Target, a prophage protein from Paenibacillus (possibly a single domain of it): MKKRGLTCEIPNERGRFLGDLLQPFDTAAYDWYNGGEEAYFCNEEIITDPLFPNQLFDMDGVVLKDIVENNEYYIIFADLKAFPKGTKVVNVQTYEEYVKSDCQFVLIIVDCVYAAVYCKDQDKLAELYLNAQSQGYSNVQYTTDENDFRTRLSAW

Starting design, a minibinder of 67 residues: MSEKEKKQLAIIAAAAKQFIAENDKYIEALENGESYSSEEIAEQGQRASYRFRKFVALVDFYKKFYN

The site has two main parts. In one, the target's strand residues Tyr40, Ile46, Ile47 and Tyr74 form a largely hydrophobic surface that meets both binder helices. In the other, target loops present Ile76, Phe77 and Trp156, along with the acidic Glu38 and Asp111, to the binder's second helix.

All structures and binding outcomes here are a model's predictions, and none comes from an experiment. Each mutant is made from, and compared with, the incumbent, meaning the best design so far. Replacements are always in the binder.

## Mutant 1: positions 11 and 50

Ile11→Trp/Tyr50→Leu alters both helices. Ile11, in the first, rests on the target's Tyr40 and Ile47, while Tyr50, in the second, lies against its Glu38, Phe77, Ala155 and Trp156. Computed binding goes down sharply, and the model cannot place the binder reliably. Tryptophan may be too bulky, or leucine too small, but this pair alone cannot say which.

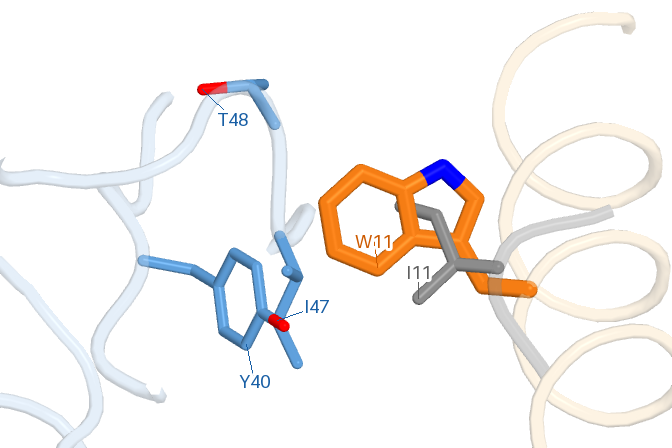
Ile11→Trp, with the old side chain in gray, the new one in orange, and the target's Tyr40, Ile47 and Thr48 in blue. Dashes in these pictures mark polar contacts in a single prediction; a bond that most other predictions lack is treated as absent in the text.

## Mutant 2: positions 53 and 61

In Arg53→Leu/Phe61→Leu, the outgoing arginine touches the target's Phe77 and forms a salt bridge with its Asp111. The phenylalanine sits among the target's Cys42, Ile47 and Tyr74. The mutant is far inferior by the score. No dependable complex emerges, plausibly because leucine supplies neither the charge nor the broad ring.

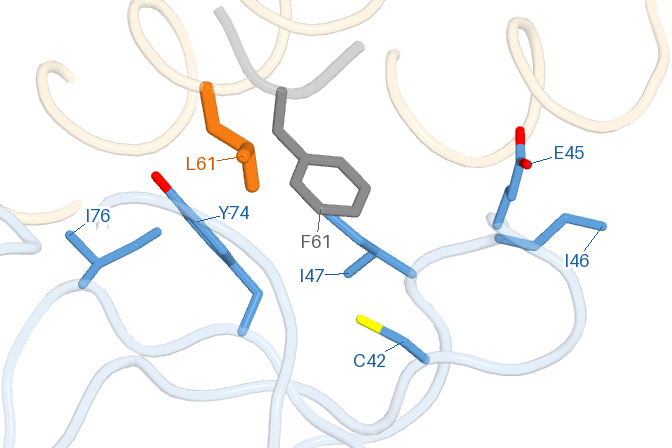
Phe61→Leu beside the target's Cys42, Ile47 and Tyr74.

## Mutant 3: positions 8 and 50

Gln8→Trp/Tyr50→Ile removes the loop-facing tyrosine together with a glutamine that lies on the target's Ile46 and Ile47 and hydrogen-bonds to the latter's backbone. By the model, this mutant is less likely to bind. Its placement is uncertain, and the cause could be the missing hydrogen-bonding amide, the missing ring or both.

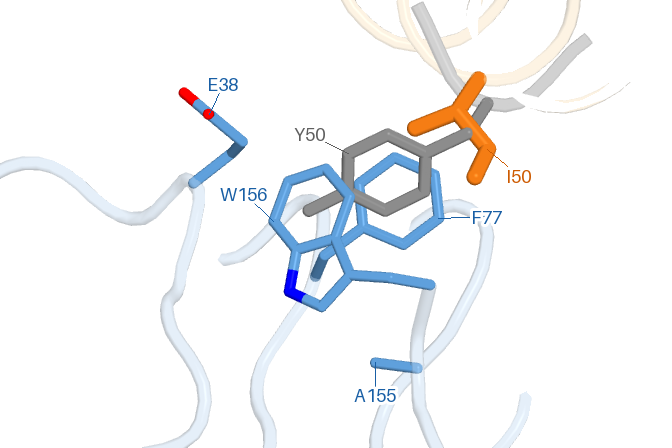
Tyr50→Ile with the target's Glu38, Phe77, Ala155 and Trp156.

## Mutant 4: positions 46 and 66

Gln46→Arg/Tyr66→Phe acts on opposite ends of the second helix, where Gln46 grazes the target's Arg152 and Tyr66 leans on its Ile46. Computed binding goes up, making this the incumbent.

Arg46 lies against the target's Arg152 despite their like charges, Phe66 has no consistent partner, and the binder's Glu43 loses touch with the target's Trp156. These contacts do not explain the gain.

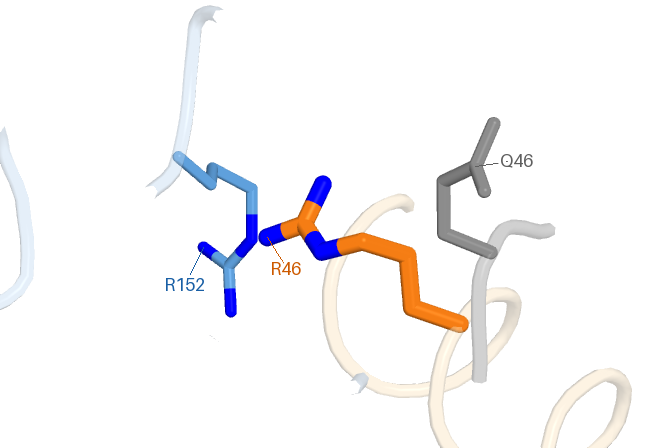
Gln46→Arg next to the target's Arg152.

## Mutant 5: positions 61 and 65

Phe61→Val/Phe65→Lys exchanges two rings, the first on the target's Ile47 and Tyr74, the second on its Glu45 and Ile46. The model finds the mutant much less likely to bind and settles on no clear arrangement. This end of the helix probably needs at least one ring to cover the target's strands.

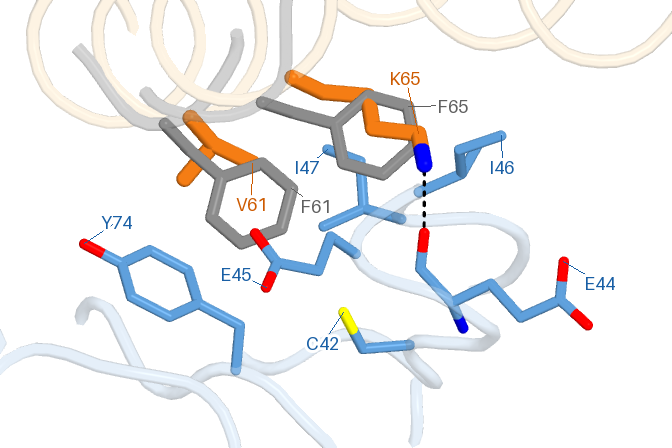
Phe61→Val/Phe65→Lys near the target's Glu45, Ile46, Ile47 and Tyr74.

## Mutant 6: positions 7 and 53

Lys7→Leu/Arg53→Leu removes two positive charges. Lys7 touches the target's Thr48, and Arg53 pairs with its Asp111 beside Phe77. Computed binding drops steeply, leaving no trustworthy pose. Both mutants carrying Leu53 fare badly, which suggests that the salt bridge matters, although neither tests it alone.

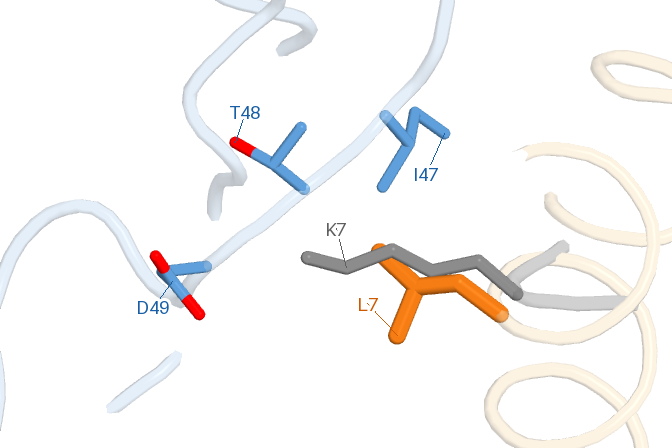
Lys7→Leu, overlaid on the incumbent's pose, with the target's Ile47, Thr48 and Asp49.

## Mutant 7: position 50

Tyr50→Leu now appears alone, replacing the ring that spans the target's Glu38, Phe77, Ala155 and Trp156. The mutant is about level by the score, so the incumbent keeps tyrosine.

Leucine still reaches the target's Phe77 and Trp156, apparently enough even though the binder's Ile11 and Arg47 lose their respective contacts with the target's Tyr40 and Trp156. This points to Trp11 as the main problem in mutant 1, though the background differs.

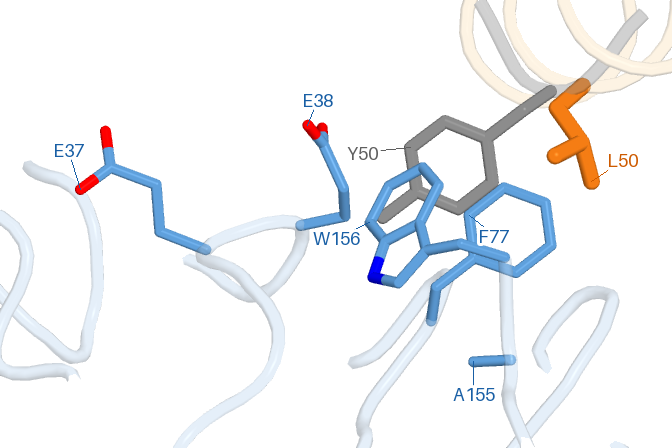
Tyr50→Leu facing the target's Glu38, Phe77 and Trp156.

## Mutant 8: position 61

Phe61→Tyr adds a hydroxyl to the ring lying on the target's Ile47 and Tyr74. The mutant is superior by the score and becomes the incumbent.

Tyr61 keeps both contacts, touches the target's Glu45 and hydrogen-bonds to its backbone. Farther away, the binder's Glu43 and Arg46 come into contact with the target's Trp156. The likely benefit is a new polar anchor that sacrifices no aromatic packing.

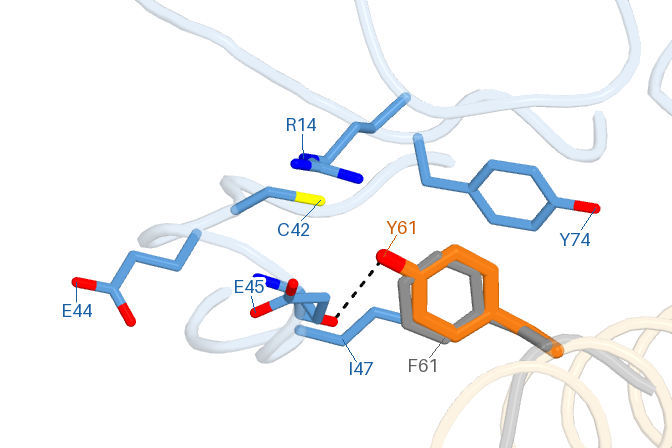
Phe61→Tyr among the target's Glu45, Ile47 and Tyr74.

## Mutant 9: position 51

Arg51→Phe replaces an arginine that pairs with the target's Glu38 in the starting design but has no stable contact in the incumbent. Computed binding rises, and the replacement is carried forward. The new ring only brushes that glutamate, so the contacts offer no clear reason.

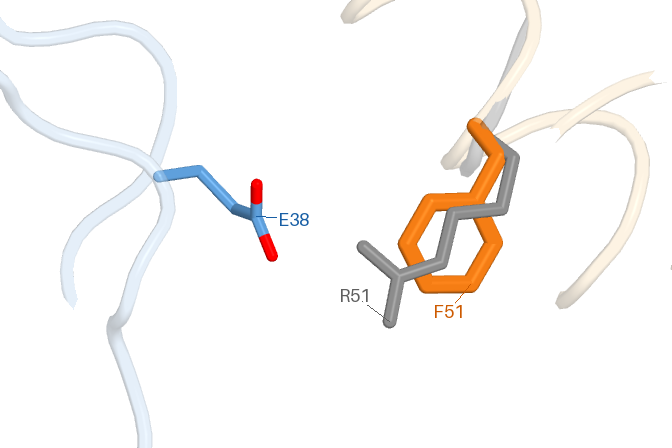
Arg51→Phe near the target's Glu38.

## Mutant 10: position 42

Ala42→Leu enlarges a second-helix residue that has no regular contact with the target. Computed binding is essentially unchanged, and alanine stays. Leucine finds no partner either, presumably because the position lies outside the interface.

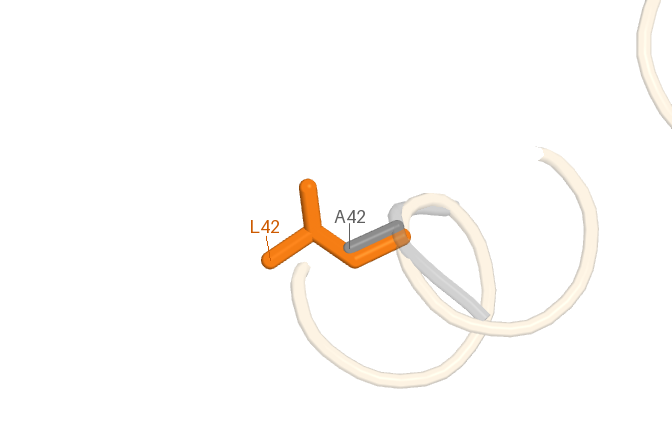
Ala42→Leu, with no target residue close enough to show.

## Mutant 11: positions 47 and 65

In Arg47→Leu/Phe65→His, the old arginine lies on the target's Trp156 and the old phenylalanine on its Glu45. By the model, the mutant is more likely to bind, and it takes over as incumbent.

Both contacts survive. His65 also hydrogen-bonds to the target's Glu13, which gains a salt bridge with the binder's Lys64. These polar links could explain the improvement, but so might the fit of a nonpolar leucine against tryptophan.

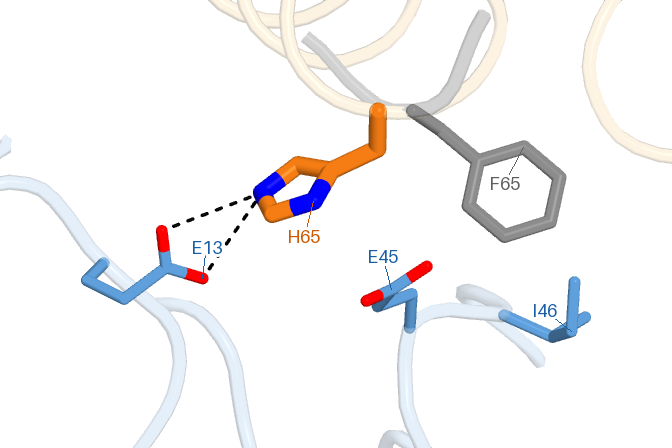
Phe65→His with the target's Glu13, Glu45 and Ile46.

## Mutant 12: positions 51 and 58

Phe51→His/Leu58→Ala changes the ring that skims the target's Glu38 and a leucine seated on its Tyr40 and Ile76. By the score, the mutant is far inferior, and its docking is unresolved. Alanine would probably leave a gap in the hydrophobic center, although position 51 may share the blame.

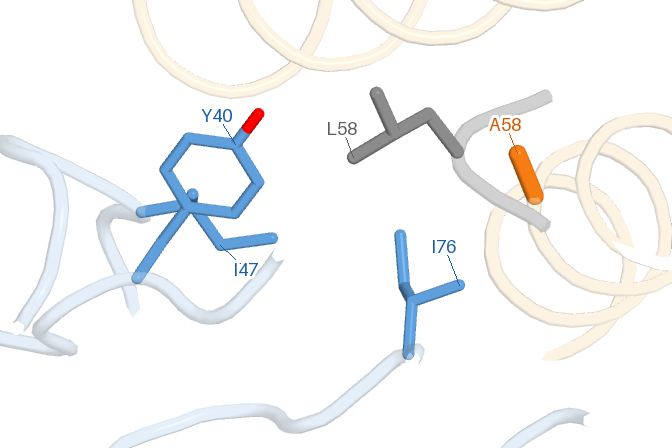
Leu58→Ala opposite the target's Tyr40, Ile47 and Ile76.

## Mutant 13: positions 31 and 47

Glu31→Lys/Leu47→Arg reverses a first-helix charge with no lasting target contact and restores arginine where leucine meets the target's Trp156. The model rates it about as likely to bind, and neither replacement is kept.

Lys31 remains unengaged, and Arg47 rests on the same tryptophan. Position 47 seems to accept either residue, which makes His65 the likelier source of the gain in mutant 11.

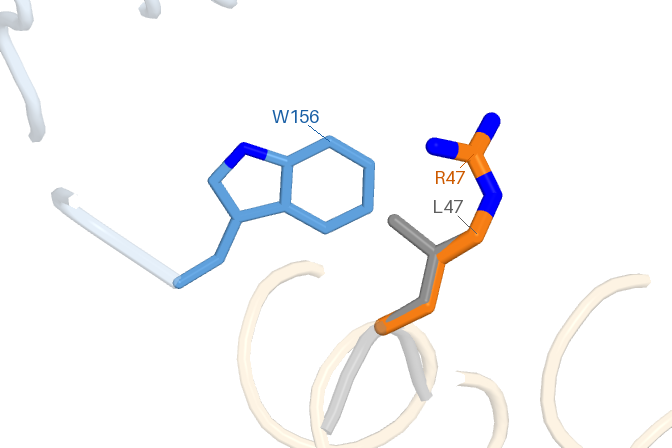
Leu47→Arg against the target's Trp156.

## Mutant 14: position 17

Lys17→Glu flips the charge of another first-helix residue without a steady partner on the target. Computed binding holds about level, and the incumbent stands. Glutamate also stays clear of the target, probably leaving its charge with little influence.

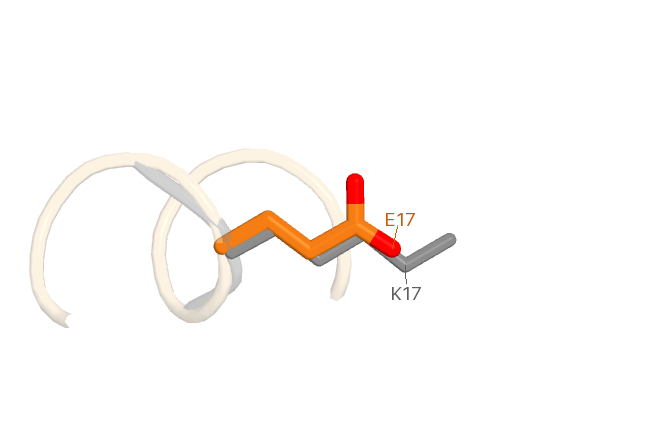
Lys17→Glu, with no target residue near enough to draw.

## Mutant 15: positions 11 and 43

Ile11→Val/Glu43→Phe shortens the side chain on the target's Tyr40 and Ile47 and replaces a glutamate touching its Trp156. The mutant is inferior by the score. Phe43 retains the tryptophan contact, whereas Val11 no longer reaches the target consistently. That lost packing is the more obvious explanation, though it is not isolated.

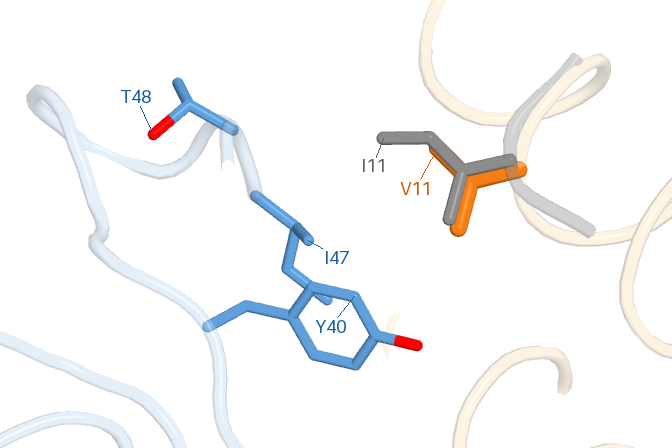
Ile11→Val beside the target's Tyr40, Ile47 and Thr48.

## Mutant 16: positions 11 and 54

Ile11→Trp/Lys54→Trp introduces two large rings. Ile11 meets the target's Tyr40 and Ile47, while Lys54 hydrogen-bonds to that tyrosine and forms a salt bridge with the target's Glu38. The mutant is far less likely to bind, by the model, which yields no convincing complex. Crowding at position 11 would fit mutant 1, and losing lysine's polar bonds may add to the damage.

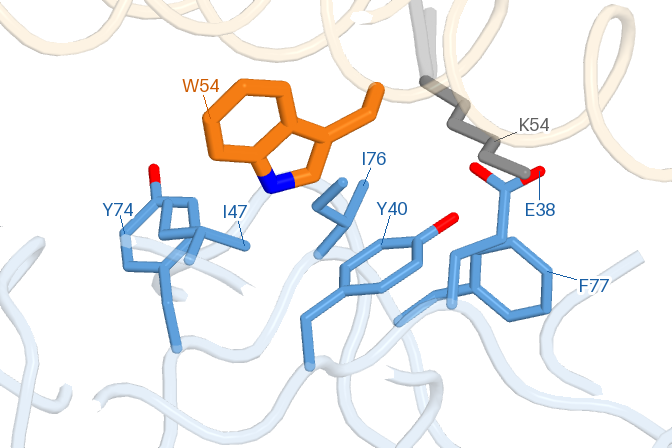
Lys54→Trp with the target's Glu38, Tyr40 and Ile76.

## Mutant 17: position 58

Leu58→Met puts a longer, unbranched side chain where leucine contacts the target's Tyr40 and Ile76. Computed binding goes down.

Methionine keeps both partners and adds the target's Ile47, and the binder's Lys4 gains a salt bridge with the target's Glu44. However, the binder's Ile11 and Lys54 stop packing against the target's Tyr40, and His65 leaves the target's Glu45. Leucine's compact shape may seat its neighbors better.

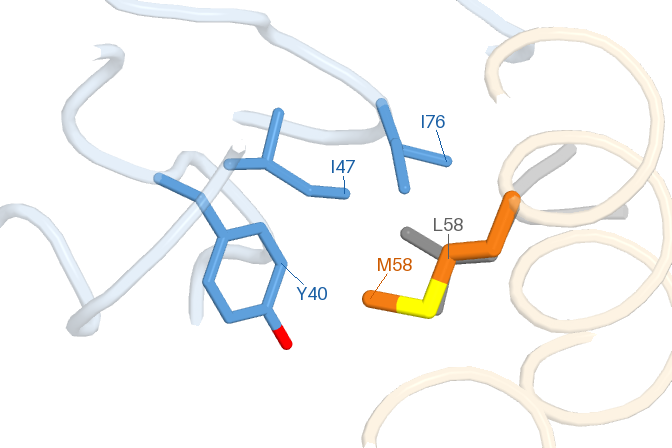
Leu58→Met among the target's Tyr40, Ile47 and Ile76.

## The design and the target's preferences

The best design overall is mutant 11, which is far superior to the start by the score and has a confidently predicted interface. It carries Gln46→Arg/Arg47→Leu/Arg51→Phe/Phe61→Tyr/Phe65→His/Tyr66→Phe.

Its sequence: MSEKEKKQLAIIAAAAKQFIAENDKYIEALENGESYSSEEIAEQGRLASYFFRKFVALVDYYKKHFN

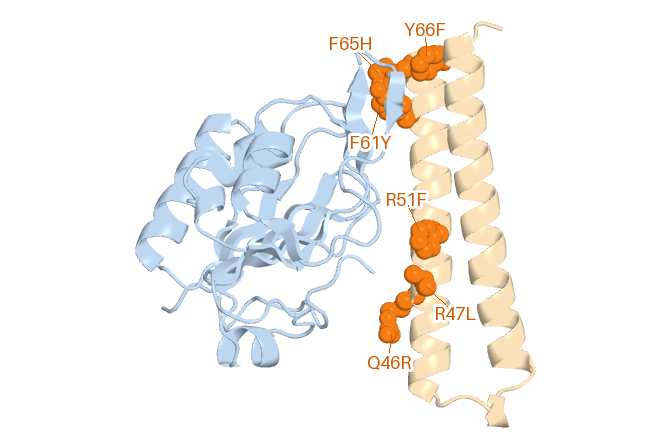
The whole final complex, with the target in pale blue, the binder in pale orange and the side chains that differ from the start as orange spheres.

The predictions favor a closely fitted hydrophobic center, with the binder's Ile11 and Leu58 covering the target's Tyr40, Ile47 and Ile76. Beside them, position 61 does best with tyrosine, which combines a ring with a hydrogen bond to the target's backbone.

Around this center, they favor polar partners for the target's acids: Arg53 for Asp111, Lys54 for Glu38, and Lys64 and His65 for Glu13. The binder's Gln8 adds another bond to the target's backbone. Support for these comes from modelled contacts and paired replacements, so their individual weights are uncertain.

Over the target's Trp156, the binder can use tyrosine or leucine at 50 and leucine or arginine at 47. Phe51 and the Arg46 and Phe66 pair are also favored, for unclear reasons, though Phe66 does rest on the target's Glu45 and Ile46 in the final complex. The replacements tried at 17, 31 and 42 make little difference.

The predictions argue against methionine at 58. On the evidence of paired replacements, they also disfavor tryptophan or valine at 11, alanine at 58, an aliphatic residue at 61, and removal of the positive charge at 53 or 54.